Researcher: The surface this antibody Fv covers on small ribosomal subunit protein uS10 is a sheet rich in basic side chains, its edge strand and a neighbouring helix.

The target is: MKGQRIRIKLQGFDYRVIDQSALEIVETAKRSGARVSGPIPLPTRVEKLSVNRSPHVDKKSMEQFETRTHKRLIDIIEPTAQTVDELKKLNLPSGVDITINV

The starting design is: VH: EVQLLESGGGLVQPGGSLRLSCAASGFLVTDDDMSWVRQAPGKGLEWVSSISWVRGTTYYADSVKGRFTISRDNSKNTLYLQMNSLRAEDTAVYYCAREGEIYVRGKDKIPVWGQGTTVTVSS VL: QAVLTQPASLSASPGASASLTCTLRSGISVGDYSIYWYQQKPGSPPQYLLRYGIYGLKQQGSGVPSRFSGSKDASANAGILLISGLQSEDEADYYCMIEDDGRQVFGGGTKLTVL

The two are predicted to dock like this:
């Protein structure tokens, strides 16, 4: 039932920061009396960029950069209004992008 | 800027097939929940199908289940609706939508709809 | 019984307020759902207005003025879209929607006339 669960999606470029943030969210939810499912790792998004670092236009002078977006999913079961209030107040590091669906 | 552009609509006979496309820009179709919603001439909005970004789970209205298939092509950043066994009552403008999210941190994702593509099922 | 019921039409004067209702059927409670609102002008696609949710969660659409607001009336089992300070440009069709287990349900829509 949708009204008894909150789904939290985390994403960012640094998996260590994402995993620490996931832990903080889980602990916060548990302290408010909710039960937690996850964090569950989701498929990592990989994006590749190629740039020419030489005035010569050839393949040997091109550099390939790669970005990785790491994702985690947390379900909060039987949340309360206090649970939502506490999640709104979390002080998460920059580079962590979270969404909350009810 | 997030934009959605539907295409592939047209005139088709009952029993025929048609594939609608929704080209996305400003976001990746794998990052957000996506939906198809239709509107028959002079009628209200009717949800058709959705795909969840998490595991690609698909959902269908009872009126189209078994006949329509929602899918996406990540390399083209495009959402599709394959429509088979079309009926006169499938005649509508079909809208593609990217669903919204409420962020605790940062800017919310606001639902965005495309301009629609018209499907007419008639002899 | 339709899942969401909206009156077919509503009229109100410029500068006044309009209260558009979206009544849920018996067997489900407005308290358990986020109520989404969409505006559609003739010849145009629908545009998202706002969501009035559960747990104090709500969201205003991009560029949607604050004179558009949402609420719930638990005794009537209804979501409410309030439009204050009505302007002629508010004349449109208004749809409510709820989502349950990945499925969306729209109301039949209300045609708002500003006279």
């Amino acid at each position: 039932m949708k009204g008894q669960r909150i789904r939290i999606k985390l994403q960012g470029f640094d998996y260590r920061v994402i995993d620490q943030s996931a832990l903080e969210i889980v602990e916060t939810a548990k302290r408010s009396g909710a039960r937690v499912s996850g964090p569950i790792p989701l498929p990592t998004r990989v994006e590749k960029l190629s740039v020419n670092r030489s005035p010569h236009v050839d393949k040997k002078s091109m550099e390939q950069f790669e970005t990785r977006t790491h994702k985690r999913l947390i379900d909060i079961i039987e949340p309360t209004a206090q649970t939502v209030d506490e999640l709104k107040k979390l002080n998460l590091p920059s580079g962590v992008d979270i969404t909350i669906n009810v | 800027e997030v934009q959605l552009l539907e295409s592939g609509g047209g005139l088709v006979q009952p029993g025929g097939s048609l594939r609608l496309s929704c080209a996305a820009s400003g976001f990746l179709v794998t990052d957000d929940d996506m939906s198809w919603v239709r509107q028959a001439p002079g009628k209200g909005l009717e949800w058709v199908s959705s795909i969840s970004w998490v595991r690609g789970t698909t959902y269908y209205a009872d009126s189209v289940k078994g006949r329509f298939t929602i899918s996406r092509d990540n390399s083209k950043n495009t959402l599709y609706l394959q429509m088979n066994s079309l009926r006169a009552e499938d005649t509508a403008v079909y809208y593609c939508a990217r669903e919204g999210e409420i962020y605790v941190r940062g800017k919310d994702k606001i639902p965005v709809w495309g301009q629609g593509t018209t499907v007419t099922v008639s002899s | 019984q339709a899942v969401l019921t909206q009156p077919a039409s509503l009229s109100a004067s410029p500068g006044a307020s309009a209260s558009l209702t979206c009544t849920l059927r018996s067997g489900i409670s407005v308290g358990d759902y986020s109520i989404y609102w969409y505006q559609q002008k003739p010849g145009s696609p629908p545009q998202y207005l706002l969501r009035y949710g559960i747990y104090g969660l709500k969201q205003q659409g991009s560029g949607v003025p604050s004179r558009f607001s949402g609420s719930k009336d638990a005794s009537a089992n209804a979501g409410i879209l309030l439009i204050s300070g009505l302007q002629s440009e508010d004349e449109a069709d208004y749809y409510c929607m709820i989502e349950d287990d990945g499925r969306q349900v729209f109301g039949g829509g209300t045609k708002l006339t500003v006279l």

How do they meet?

Modeller: The heavy chain covers the sheet, with CDR-H3 along its edge, while CDR-L2 rests by the helix. All structures and binding effects here are predicted from modelled interfaces, not measured. Numbering is sequential along each chain; binder residues are marked heavy or light, and the rest are the target's.

Researcher: What does light G56Y do in CDR-L2?

Modeller: Predicted binding is far weaker. The glycine only grazes K88, and the tyrosine variant cannot be placed reliably on the target. A bulky ring may disturb the loop, but that is an inference.

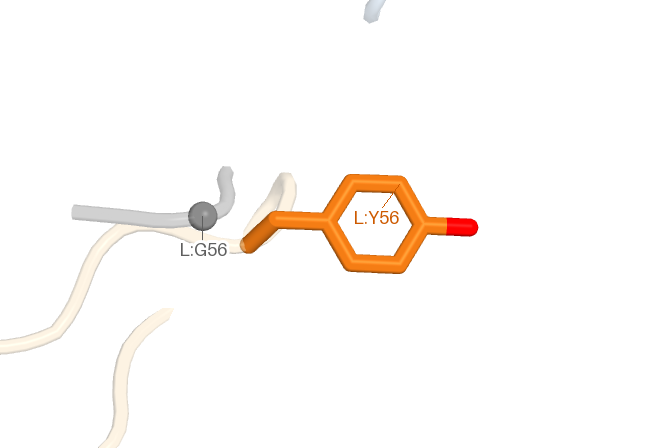
Light G56Y, with the old side chain gray and the new one orange; target residues, blue in close-ups, are too distant to be drawn here. Dashes in these pictures mark polar contacts in a single prediction; some don't hold up in repeat predictions, and the text doesn't count them.

Researcher: And light Y55F, next door?

Modeller: It underperforms the start in silico. The tyrosine lies against I6, P79, T80 and V84. Phenylalanine removes only the hydroxyl, yet the binding geometry becomes uncertain, and the contacts do not show why.

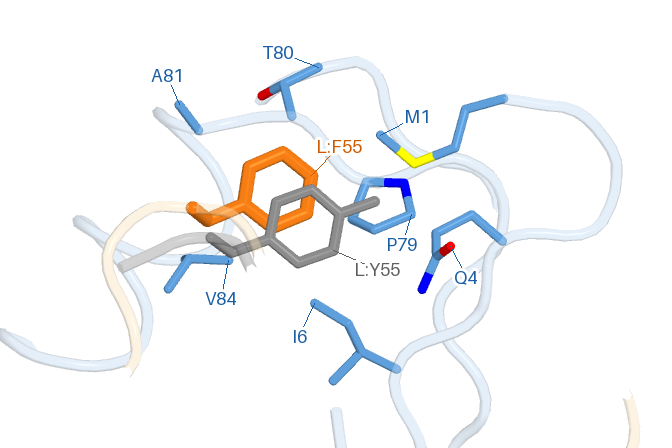
Light Y55F, with target residues including I6, P79, T80 and V84.

Researcher: How does light G56L fare?

Modeller: It underperforms by a wide margin in silico. Glycine's faint touch on K88 gives way to a complex with no dependable arrangement. As with tyrosine, a large hydrophobic side chain seems ill suited here.

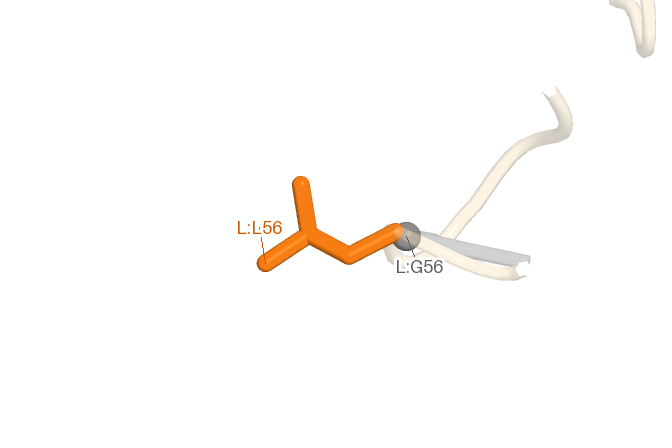
Light G56L, with no target residue near enough to draw.

Researcher: What about heavy R105N, in CDR-H3?

Modeller: Binding is predicted to be weaker. Arginine leans on L92 and hydrogen-bonds to its backbone. Asparagine may be too short to do both, though its placement is unresolved.

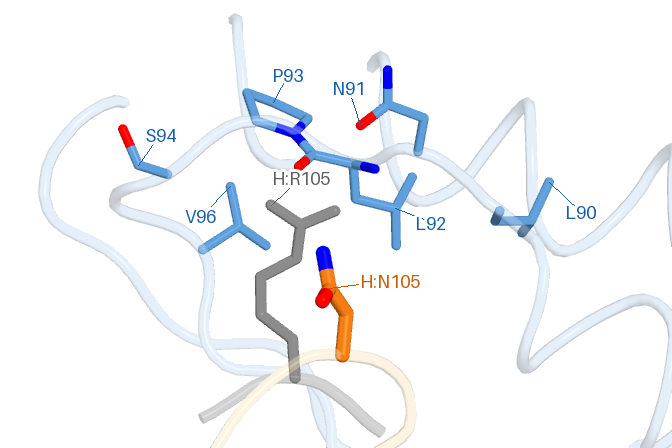
Heavy R105N, with target residues including L92, P93 and S94.

Researcher: Suppose heavy R105Y comes with light E99L, in CDR-L3.

Modeller: The pair underperforms in silico. It removes the arginine that holds L92 and a glutamate with no lasting target contact. No trustworthy pose emerges, and neither substitution can be blamed alone.

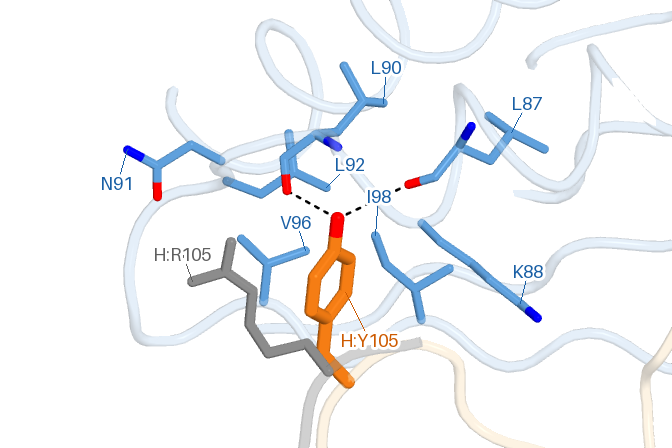
Heavy R105Y, with target residues including K88, L92 and I98.

Researcher: And heavy R105W by itself?

Modeller: Predicted binding is much weaker, so the start remains the best design so far. Tryptophan's contacts cannot be assigned with confidence. Its rigid ring presumably cannot mimic arginine's flexible reach to the L92 backbone.

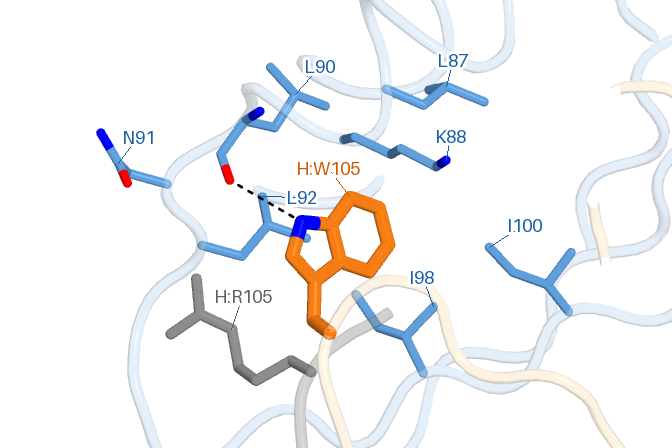
Heavy W105 from the R105W substitution, with target residues including L87, L92 and I98.

Researcher: What happens with heavy W53E, in CDR-H2?

Modeller: It is about level with the start in silico, and is not kept. Tryptophan covers K9 and L42; glutamate stays against K9 and forms a salt bridge with it, but leaves L42. Heavy E101 also loses its hydrogen bond to T99. The new charge pair may just offset those losses.

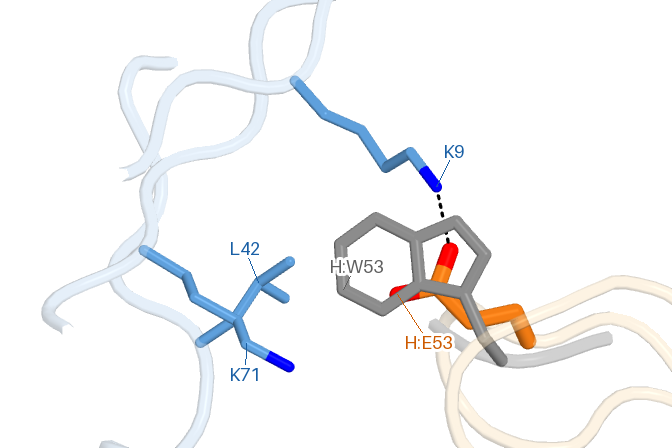
Heavy W53E, with target K9, L42 and K71.

Researcher: How about heavy E101D in CDR-H3, together with light G56E?

Modeller: Predicted binding hardly changes, and neither is carried forward. The shorter aspartate keeps the K9 salt bridge and still touches T99, but without the hydrogen bond. Light E56 finds no steady partner, and light Y55 loses I6. In this pairing, at least, light position 56 accepts something larger than glycine.

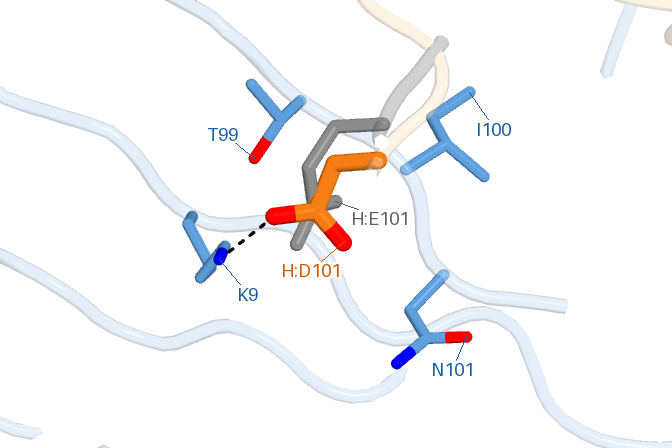
Heavy E101D, with target K9, T99, I100 and N101.

Researcher: What of heavy L28Y in CDR-H1, with heavy V104L in CDR-H3?

Modeller: This variant outperforms the start in silico and becomes the best design so far. Heavy Y28 keeps leucine's contact with R45 and adds a hydrogen bond to E47. Heavy L104 retains valine's contacts with K88, I98 and I100, reaches L87, and pairs its backbone with that of I98. The longer side chain plausibly fills the space between helix and strand better.

Elsewhere, heavy D31 gains a backbone hydrogen bond to K9, heavy D32 a salt bridge to K9, and heavy W53 a contact with R7. The substitutions arrive together, so the credit cannot be divided.

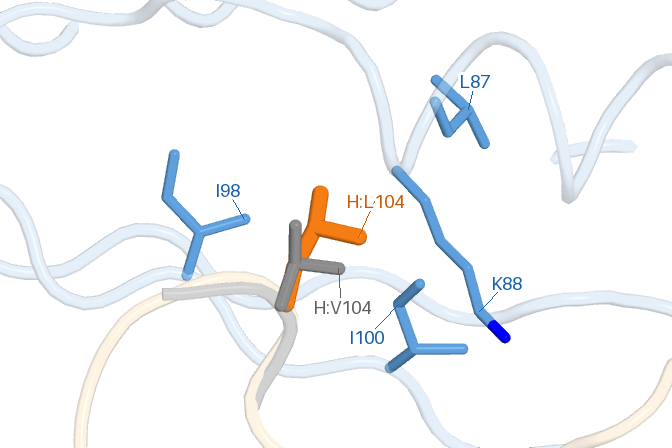
Heavy V104L, with target L87, K88, I98 and I100.

Researcher: On that background, what does light G27Q do in CDR-L1?

Modeller: It makes no real difference in silico and is dropped. Neither residue engages the target steadily. Heavy W53 and heavy V54 both slip off R7, at no evident cost.

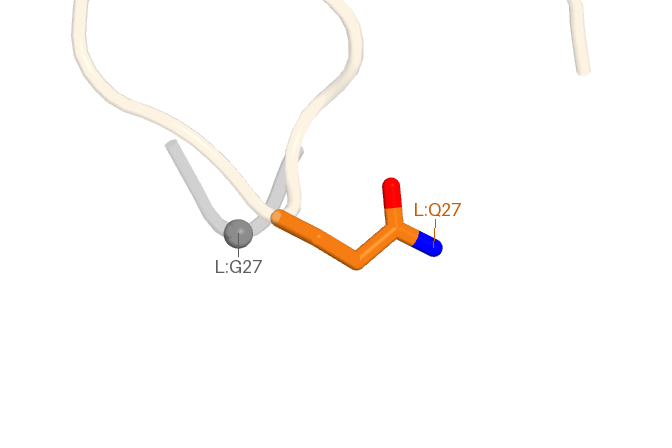
Light G27Q, with no target residue near enough to draw.

Researcher: And heavy W53L?

Modeller: Predicted binding is weaker than for the best design so far. Tryptophan now spans R7, K9, L42 and L73, whereas leucine reaches only L42. Other contacts go too: heavy V54 with R7, heavy Y103 with D97, and light Y55 with I6. New hydrogen bonds elsewhere, to R45, N101 and the P79 backbone, apparently do not compensate. Leucine offers K9 neither a broad ring nor glutamate's charge, which may be the problem.

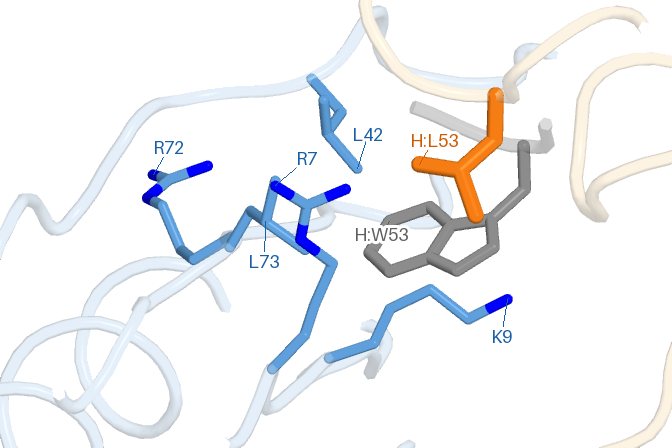
Heavy W53L, with target residues including R7, K9, L42 and L73.

Researcher: What does heavy T30E do in CDR-H1?

Modeller: Predicted binding is stronger, and the substitution is kept. Threonine merely brushes R45, while glutamate forms salt bridges with R45 and K71. Its length and negative charge appear to suit this basic patch, which heavy D31 also engages.

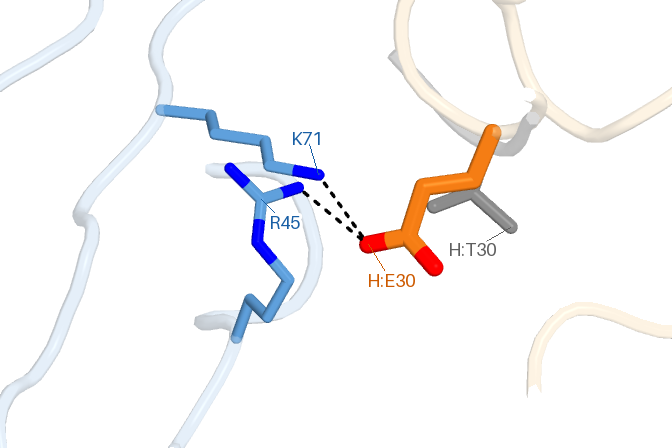
Heavy T30E, with target R45 and K71.

Researcher: How does light Y55F behave in this design?

Modeller: It roughly ties with the best design so far in silico, and tyrosine stays. Both rings sit against I6, P79, T80 and V84; phenylalanine trades V102 for A81. The hydroxyl seems dispensable here, although removing it hurt the starting design, so the effect appears to depend on background.

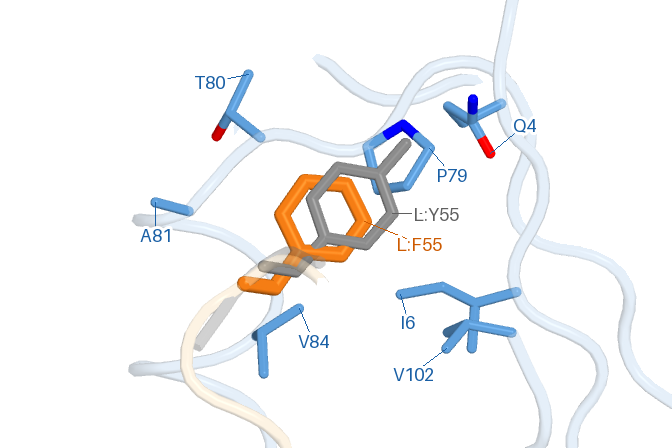
Light Y55F, with target residues including I6, P79, A81, V84 and V102.

Researcher: What about heavy D32F, in CDR-H1?

Modeller: It outperforms in silico and is carried forward. Aspartate's salt bridge with K9 disappears, phenylalanine makes no consistent target contact, and heavy E101 loses its hydrogen bond to T99. A close approach between the positive charges of heavy K109 and target K9 also disappears. That may help, but the contacts do not clearly explain the gain.

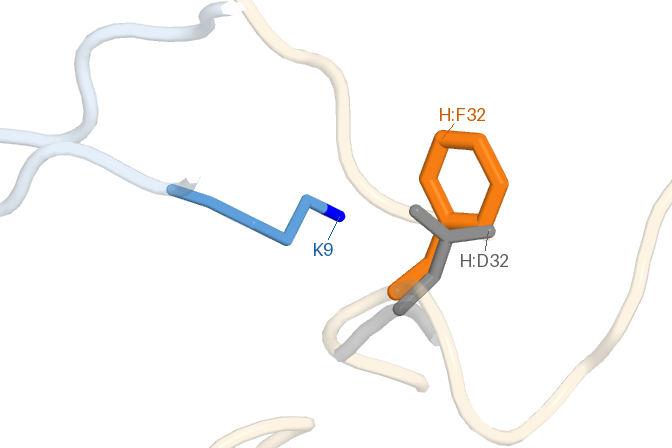
Heavy D32F, with target K9.

Researcher: And heavy Y28I?

Modeller: Predicted binding is essentially unchanged, so tyrosine remains. Isoleucine still rests on R45 but gives up E47, hydrogen bond included. Heavy E30 loses its packing against R45, and heavy V54 against R7. The E47 bond therefore seems to add little in this design.

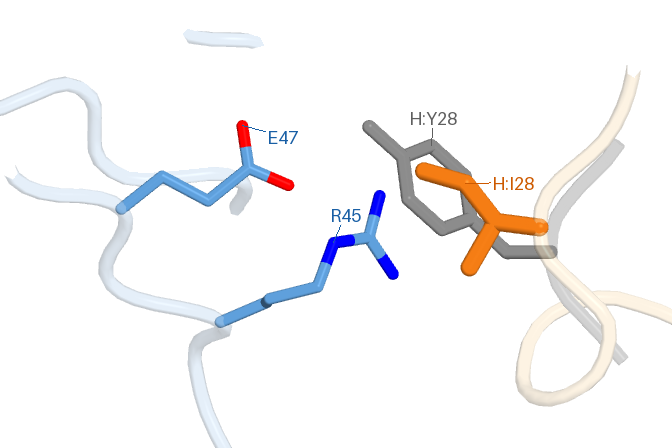
Heavy Y28I, with target R45 and E47.

Researcher: What happens with heavy Y103S, in CDR-H3?

Modeller: Binding is predicted to be stronger, making this the best design so far. Tyrosine lies across D97 and T99, whereas serine only skims I98 and T99. The gains are among its neighbours: heavy G100 makes a backbone hydrogen bond to N101, heavy E101 recovers its bond to T99, and heavy K109 forms a salt bridge with D97. Removing the ring may let the loop settle along the strand.

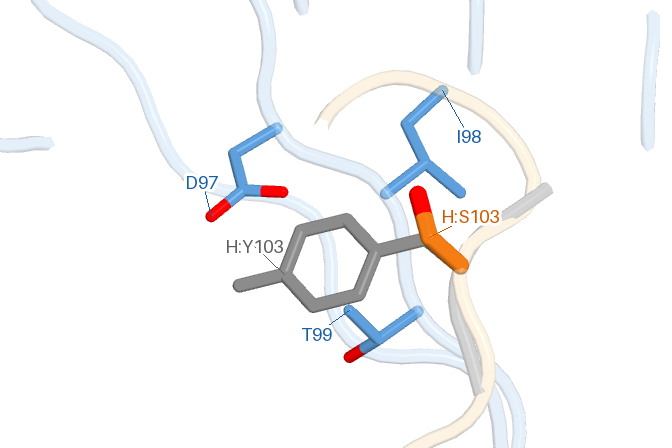
Heavy Y103S, with target D97, I98 and T99.

Researcher: How does heavy W53E fare with heavy L104V?

Modeller: The combination underperforms in silico and is not kept. Glutamate forms a salt bridge with K9 but abandons tryptophan's contacts with R7, L42 and L73. Valine holds I98 and I100, including the backbone bond to I98, but loses L87 and K88. Reduced packing is a likely cause, though its share at each site is unknown.

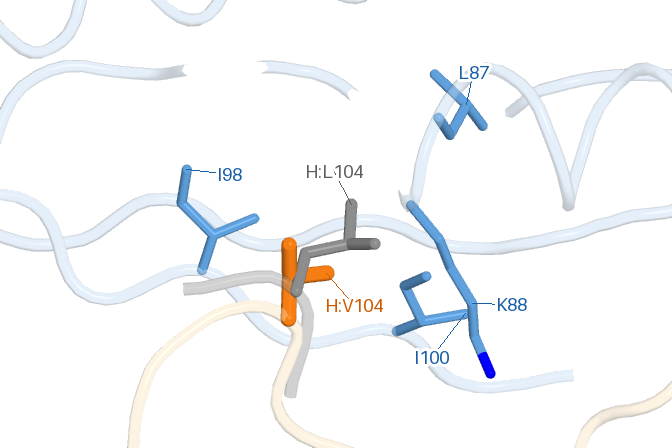
Heavy L104V, with target L87, K88, I98 and I100.

Researcher: Which design ranks highest overall?

Modeller: The one with heavy L28Y, T30E, D32F, Y103S and V104L, and an unchanged light chain. Its predicted binding is far stronger than the start's, and its interface is modelled with confidence.

Its sequence is: VH: EVQLLESGGGLVQPGGSLRLSCAASGFYVEDFDMSWVRQAPGKGLEWVSSISWVRGTTYYADSVKGRFTISRDNSKNTLYLQMNSLRAEDTAVYYCAREGEISLRGKDKIPVWGQGTTVTVSS VL: QAVLTQPASLSASPGASASLTCTLRSGISVGDYSIYWYQQKPGSPPQYLLRYGIYGLKQQGSGVPSRFSGSKDASANAGILLISGLQSEDEADYYCMIEDDGRQVFGGGTKLTVL

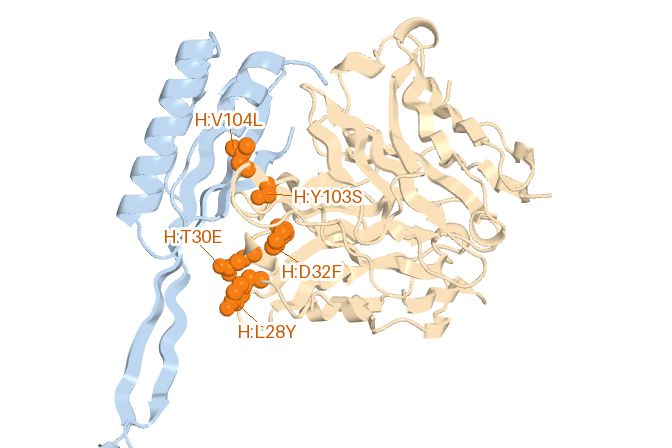
The final complex, with the target pale blue, the binder pale orange and side chains that differ from the start as orange spheres.

Researcher: So what does this target want from a binder?

Modeller: On the sheet, the predictions favor acids at heavy 30 and 31 facing R45 and K71, and a broad ring at heavy 53 over R7, K9, L42 and L73. Heavy 28 can be tyrosine or isoleucine against R45.

Along the edge strand, they favor backbone pairing from heavy 102 and 104, an acid at heavy 101 for K9, and a small serine at heavy 103. Leucine at heavy 104 reaches the helix, although its benefit is never isolated, and arginine at heavy 105 holds the L92 backbone. Light 55 supplies an aromatic ring by P79 and V84, with tyrosine the safer choice. Phenylalanine is favored over aspartate at heavy 32, so a salt bridge is not always worth keeping.

The predictions argue against large hydrophobic residues at light 56, leucine at heavy 53, and asparagine or aromatic rings at heavy 105.